Side-chain changes in a nanobody modelled against a Lentzea helix-turn-helix protein

The site on this target, a helix-turn-helix domain-containing protein from Lentzea, poses a mixed chemical problem. Its largely helical surface carries acidic side chains, exposed leucines and arginines, so a binder must cover nonpolar surface while accommodating charges of both signs. All structures here are computed, and every effect on binding is a prediction drawn from them, with nothing measured.

Target sequence: MSTGGRNQLGTDLDELRLLAGLSYRELARRTGCARSTLHDALTGRRFPRLDTVLAIARACGGDITRWRLRWVAACRRSGAAHGRDDVDQTQLTGVV

Starting nanobody (VHH) sequence: DVQLQASGGGSVQAGGSLRLSCVASQNVDYWGLQGWYRQVPGSQRERVALIGPPQQLTAGSVEGRFTISRDNAKNSIYLQMNNLKPEDSAVYYCRAAHEEGYWGQGTQVTVSS

In silico complex, binder last:
Amino acid sequence: MSTGGRNQLGTDLDELRLLAGLSYRELARRTGCARSTLHDALTGRRFPRLDTVLAIARACGGDITRWRLRWVAACRRSGAAHGRDDVDQTQLTGVV
Amino acid sequence: DVQLQASGGGSVQAGGSLRLSCVASQNVDYWGLQGWYRQVPGSQRERVALIGPPQQLTAGSVEGRFTISRDNAKNSIYLQMNNLKPEDSAVYYCRAAHEEGYWGQGTQVTVSS
């Protein structure tokens, strides 16, 4: 699994935005993030920073704890590119 | 790994109804986004319905005809499809967004005019 490709975390965040009924413009206003940052994160083109993920989740009324765990799990998958096997699918944390 | 099993597909005449079920192998009340998608051969998979606590939405093309629901006690989500049209014919997939996002096996829906 390539670290340079699209990632499911970003596309799942975009679905959260859709469920909340927010446009990219409204999300930018609520999060204070630049539209380009949001676009890169939500299209899955770039792996987002944790603070960006949490800002989006908060603005969309999402469960912050769950989205933090999602970010940690996705980060582990991305960081495990060194000799990758099956990805650990636990919700464990400890990676920032 | 979480395993998802979709069922309830089949053949119906236009105007008919079907109810799809998606059962997860593990408790899903901890999970975030869950949804149904469909794919016609040669096309990309398209989103049909999403459910995330406490909201849900359906695609405009099926608005008012399809309803997504969730039963946490049965580790299941459902798609009630009413007033089916031939353009609804596709393989339907369910998805449970856990840490890595899991896909179910597809179930064929065929609507004849």

Numbering is sequential along each chain, without an antibody scheme. Initially, the binder's Tyr37, Arg47 and Arg95 engage the target's acidic Asp12 and Glu15, while binder Leu33, Leu50, Gln55 and Leu57 gather around target Leu18 and Leu19. Binder Tyr30 and Glu100 meet target Arg66 and Arg77, respectively. Each design below modifies the running best, at first this starting sequence, and is compared with it.

Design 1. E100S is predicted to be neutral. Serine at this CDR3 position gives up the glutamate's salt bridge to target Arg77 and only grazes that residue. The ion pair seems to contribute little, perhaps because water competes for both charges. The running best is unchanged.

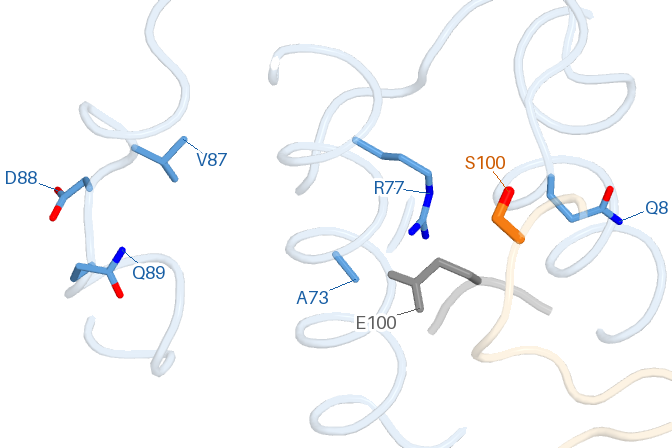
E100S with target Gln8, Ala73 and Arg77, showing the old side chain in gray, the new one in orange and target residues in blue. In every panel, a dashed line is a polar contact in that particular model; the text follows the consensus of the predictions, so the two can differ.

Design 2. L33Y+L50G+R95K+E100I comes out behind in the prediction and is dropped. No reliable pose emerges, so the new contacts are unknown. Binder Leu33 (CDR1) and Leu50 (CDR2) both lie against target Glu15 and Leu19, and Arg95 (CDR3) pairs with target Asp12. Enlarging one leucine and removing the other's side chain may spoil the fit, though no single change can be blamed.

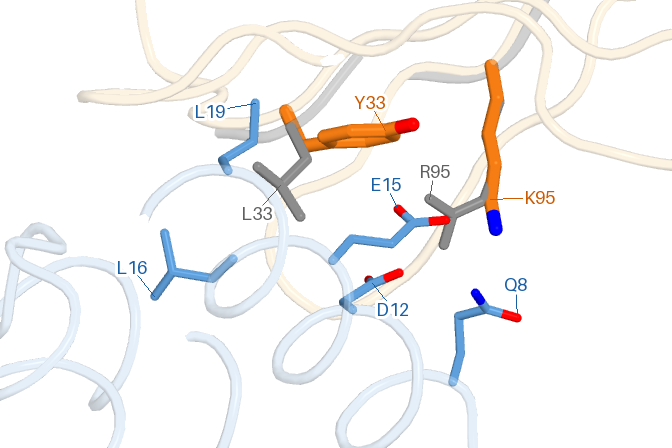
L33Y and R95K laid onto the earlier pose, with target Asp12, Glu15 and Leu19.

Design 3. R95S+E99D+Y102A, all in CDR3, is predicted to bind more weakly and is set aside. The model cannot place it with confidence. Binder Glu99 and Tyr102 have little or no target contact to lose, so suspicion falls on position 95, where serine cannot replace the arginine's salt bridge to target Asp12.

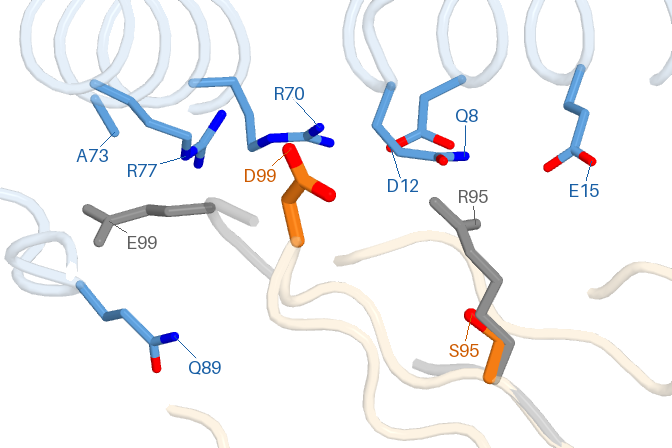
E99D and R95S laid onto the earlier pose, with target Asp12, Glu15 and Arg70.

Design 4. Q56M+E99L+E100L+Y102H comes out level in the prediction and is not kept. Binder Leu100 forfeits the salt bridge to target Arg77, again at no apparent cost. Binder Met56 only brushes target Leu19, as the glutamine does, while Leu99 and His102 find no stable partner. Added hydrophobicity seems to achieve little without a surface to rest on.

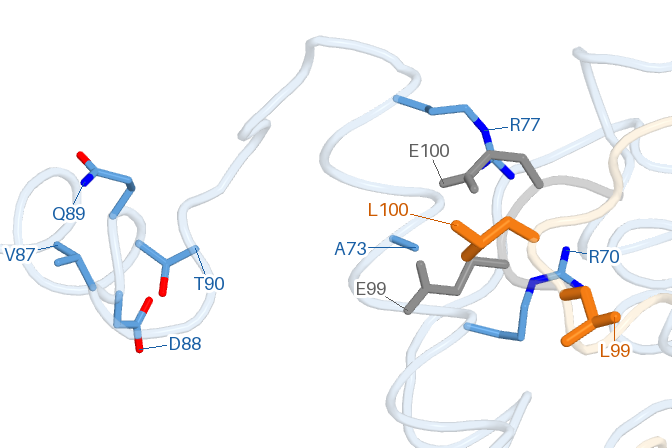
E100L and E99L with target Arg70, Ala73 and Arg77.

Design 5. L57R is predicted to be deleterious, and the running best stands. The CDR2 leucine packs against target Leu18 and Leu19, whereas the arginine variant has no dependable pose. A charged group is probably a poor partner for this nonpolar patch.

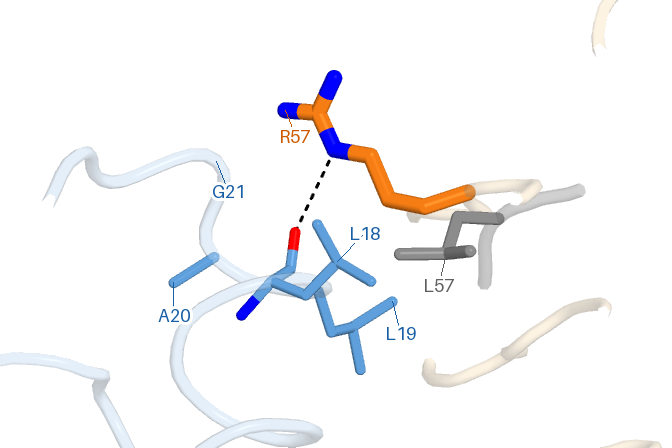
L57R with target Leu18 and Leu19.

Design 6. L57W is predicted to boost binding and becomes the running best. Tryptophan rests on target Leu18, relinquishing Leu19, and the pose shifts. The binder's framework Arg47 gains a salt bridge to target Asp14, a hydrogen bond to the Thr11 backbone and packing against Leu18. The benefit may come both from the broad indole ring and from this reseating.

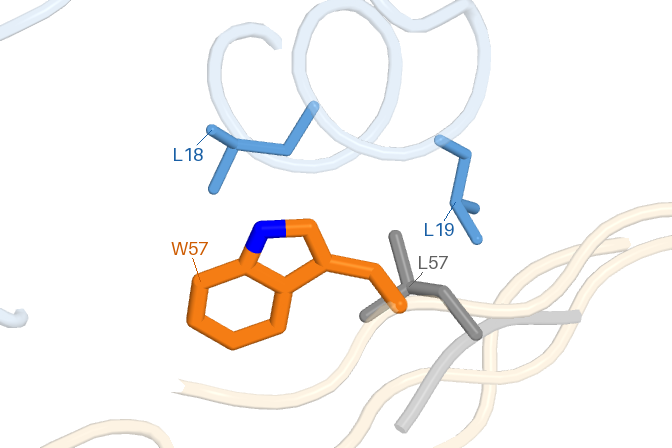
L57W with target Leu18 and Leu19.

Design 7. Y30D+I51A+Q55N+E100N is predicted to be neutral and is not carried forward. In CDR1, Asp30 turns a glancing contact with target Arg66 into a salt bridge, and in CDR2, Asn55 settles against target Leu19 while position 51 stays peripheral. Binder Asn100 loses the glutamate's salt bridges, which in this pose reach target Arg70 as well as Arg77. These effects may cancel, or each may be small.

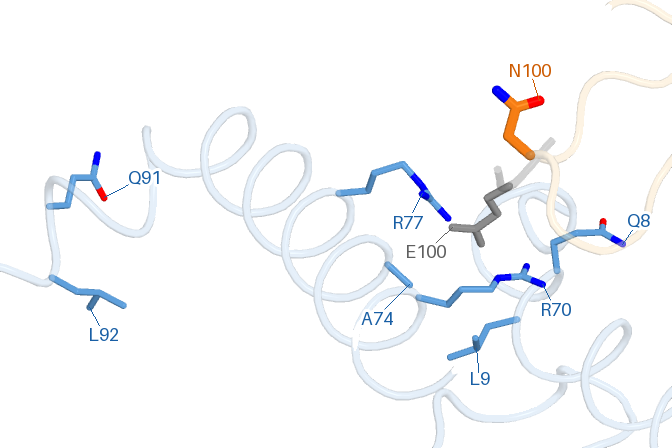
E100N with target Gln8, Arg70 and Arg77.

Design 8. W57Y gives a large predicted loss, so tryptophan stays. Tyrosine still lies against target Leu18, and the only contact lost is between binder Glu100 and target Gln8. The contacts do not explain so large an effect, although the smaller, hydroxyl-bearing ring may support the shifted pose less well.

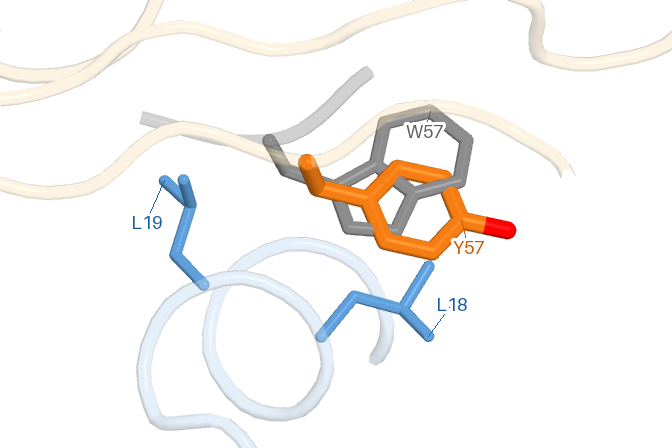
W57Y with target Leu18 and Leu19.

Design 9. Y30R+L50E+I51V+R95N falls far behind in the prediction and is discarded. With no trustworthy pose, only the old contacts offer clues. Glu50 puts an acid where the binder's leucine meets target Glu15, Leu18 and Leu19, and Asn95 removes the charge paired with target Asp12. Binder Arg30 could also repel target Arg66.

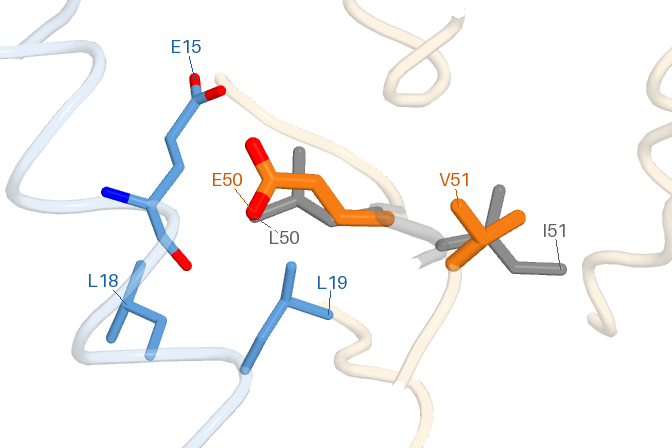
L50E and I51V laid onto the earlier pose, with target Glu15, Leu18 and Leu19.

Design 10. L50N+G52L+Q55P, all in CDR2, is predicted to bind much more weakly and is not retained. Its placement is uncertain. Polar Asn50 is a poor substitute for leucine against target Leu18 and Leu19, but replacing a flexible glycine and introducing a proline could also distort the loop.

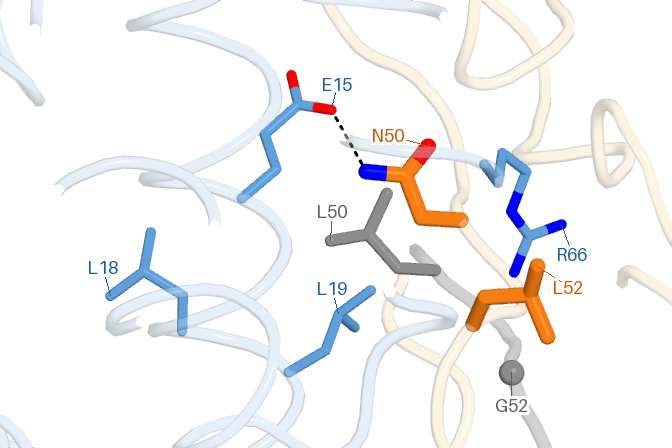
L50N and G52L with target Glu15, Leu18 and Leu19.

Design 11. G32L+E99Y+G101V comes out far ahead in the prediction and is the new running best. Where CDR1 Gly32 has no lasting contact, leucine packs against target Arg66, Trp67 and Arg70, plausibly using the indole and the arginines' nonpolar stems. In CDR3, Tyr99 meets target Leu69 and hydrogen-bonds through its backbone to Arg70, while Val101 touches the target only lightly. Binder Arg95 adds contacts with target Gln8 and Thr11, although a few others lapse, including binder Leu33 with target Leu19. Broader coverage of the site probably explains the gain, which belongs to the changes jointly.

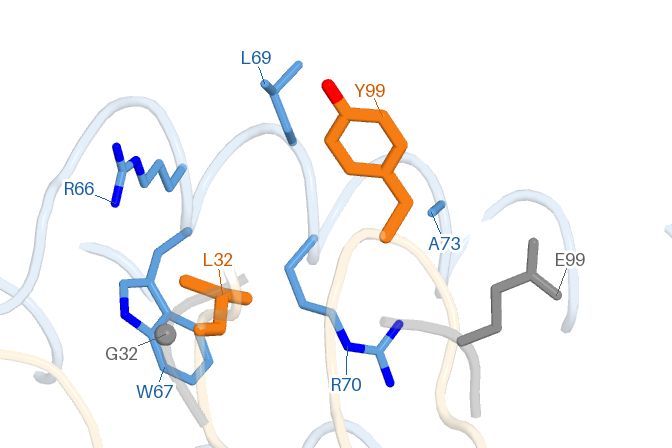
G32L and E99Y, with the old binder laid onto the new pose, beside target Arg66, Trp67, Leu69 and Arg70.

Design 12. L33I+Q55N+H98S+Y99T is predicted to be beneficial and replaces the running best. Binder Ile33 keeps target Glu15 and Trp67 but trades Asp12 for Leu16 and Leu19, better partners for a hydrocarbon side chain. Binder Asn55 also packs on target Leu19, as in the neutral design 7, and Ser98 remains marginal. Thr99 loses the contact with target Leu69 yet preserves the backbone bond to Arg70, suggesting that the tyrosine ring is dispensable.

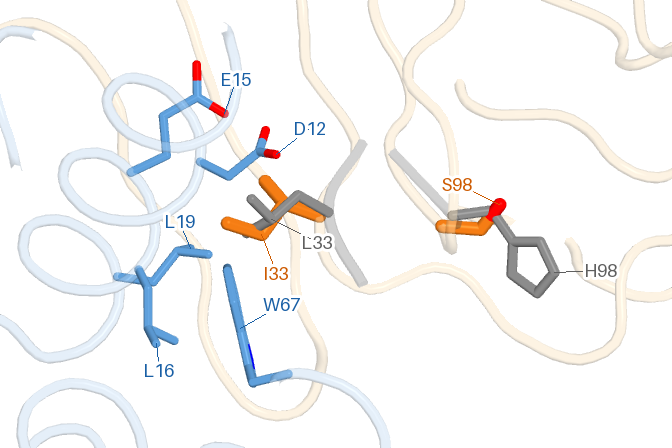
L33I and H98S with target Glu15, Leu16, Leu19 and Trp67.

Design 13. L32M+I33Y+R95G+S98R is predicted to diminish binding sharply and is dropped. Binder Met32 retains the leucine's partners, and Arg98 scarcely reaches target Arg70. Binder Tyr33 hydrogen-bonds to target Asp12 but abandons Leu16, Leu19 and Trp67. Gly95 erases the arginine's salt bridges to target Asp12 and Glu15, along with its hydrogen bond to Gln8. Positions 33 and 95 are thus the likeliest sources of the loss.

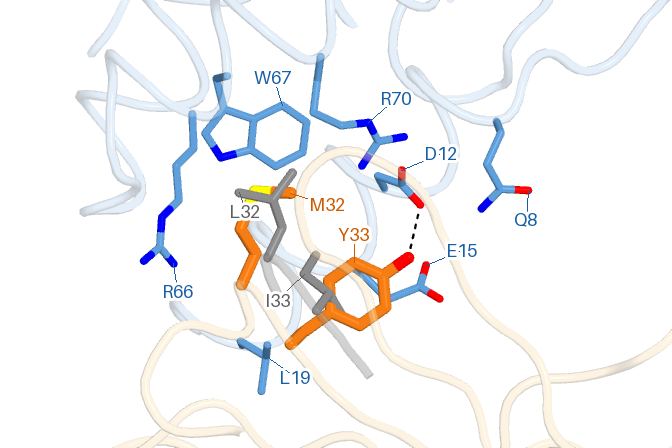
I33Y and L32M with target Asp12, Glu15, Leu19, Arg66 and Trp67.

Design 14. L32P+G52M+N55K+Q56A brings a large predicted loss, leaving the running best in place. Binder Pro32 holds only target Arg66, giving up Trp67 and Arg70. Binder Ile33 also leaves target Trp67, and Arg95 loses contacts with target Gln8 and Thr11. In CDR2, Met52 gains packing on target Leu16 and Leu19, and Lys55 stays against Leu19, but this apparently cannot offset the retreat of CDR1.

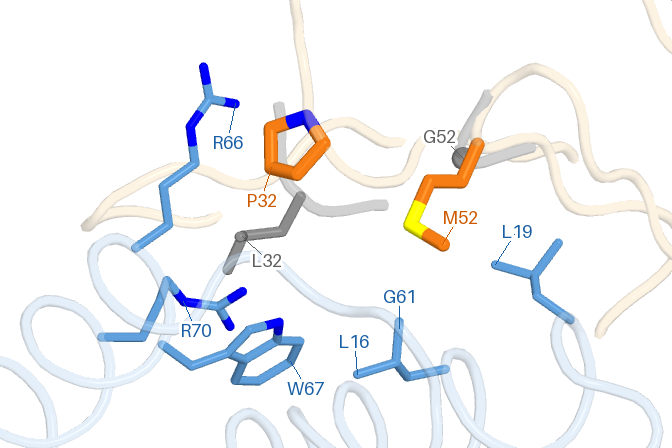
L32P and G52M with target Leu16, Leu19, Arg66, Trp67 and Arg70.

Design 15. N55Y+T99Y+E100G+V101P is predicted to be strongly deleterious and is set aside. Binder Tyr55 still meets target Leu19, but CDR3 rearranges. Tyr99 binds target Arg66 in place of the backbone bond to Arg70, Gly100 loses the salt bridge to target Arg77, and Pro101 contacts target Gln8 and Arg77. Binder Tyr30 and Leu32 both leave target Arg66, and Leu32 also leaves Trp67. Since Tyr99 is part of the predicted gain in design 11, the neighbouring glycine and proline may be redirecting it at the expense of CDR1.

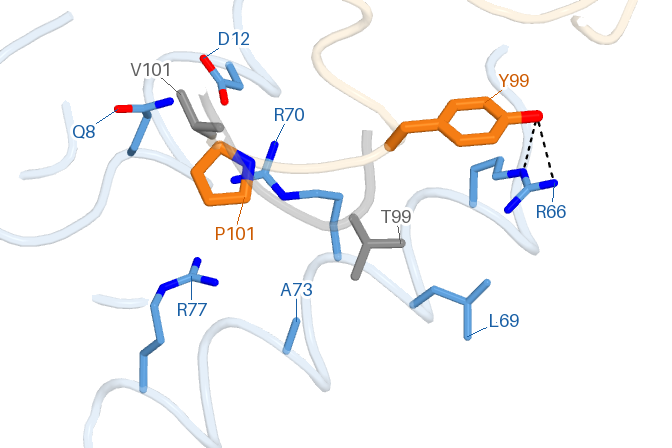
V101P and T99Y with target Gln8, Arg66, Arg70 and Arg77.

Design 16. L50K+R95T+T99Q comes out far behind in the prediction and is not adopted. No credible pose is found. Lys50 places a charge where the binder covers target Leu18 and Leu19, and Thr95 cannot reproduce the salt bridges to target Asp12 and Glu15. Either could account for the loss, and the effect of Gln99 is unresolved.

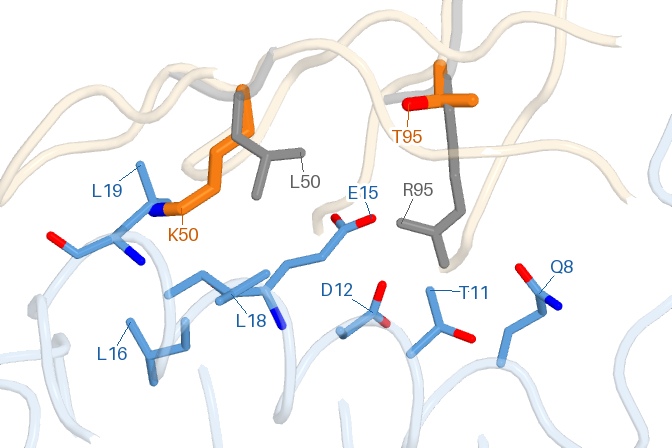
L50K and R95T laid onto the earlier pose, with target Asp12, Glu15, Leu18 and Leu19.

The best design overall is design 12, which accumulates G32L+L33I+Q55N+L57W+H98S+E99T+G101V. It is predicted to bind much more tightly than the starting nanobody, with a confidently modelled interface.

Final nanobody sequence: DVQLQASGGGSVQAGGSLRLSCVASQNVDYWLIQGWYRQVPGSQRERVALIGPPNQWTAGSVEGRFTISRDNAKNSIYLQMNNLKPEDSAVYYCRAASTEVYWGQGTQVTVSS

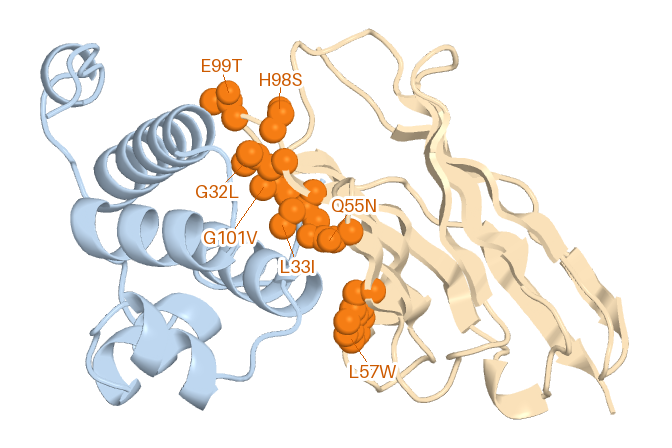
The final complex, with the target in pale blue, the binder in pale orange and side chains that differ from the start as orange spheres.

For this target, the predictions favor a nonpolar surface running from Leu18 and Leu19 to Trp67. The binder supplies it with aliphatic side chains at positions 32, 33 and 50 and tryptophan at 57. Position 57 has the most direct evidence, since single changes place tryptophan above both leucine and tyrosine, and arginine below leucine.

Beside this surface, the models favor arginines at binder positions 47 and 95 for target Asp12, Asp14 and Glu15, with binder Tyr37 hydrogen-bonding to Glu15. They also favor a CDR3 shape that presents the backbone of residue 99 to target Arg70. The salt bridge from binder Glu100 appears optional, at least in the earlier designs.

The predictions disfavor replacing binder Leu50 with glycine or a polar residue, replacing Arg95, putting tyrosine at 33, and introducing proline into the contacting loops. These changes occur only in combinations, so their individual costs remain inferences. Above all, the models appear to favor keeping the nonpolar packing and the charge pairing with the target's acids intact together.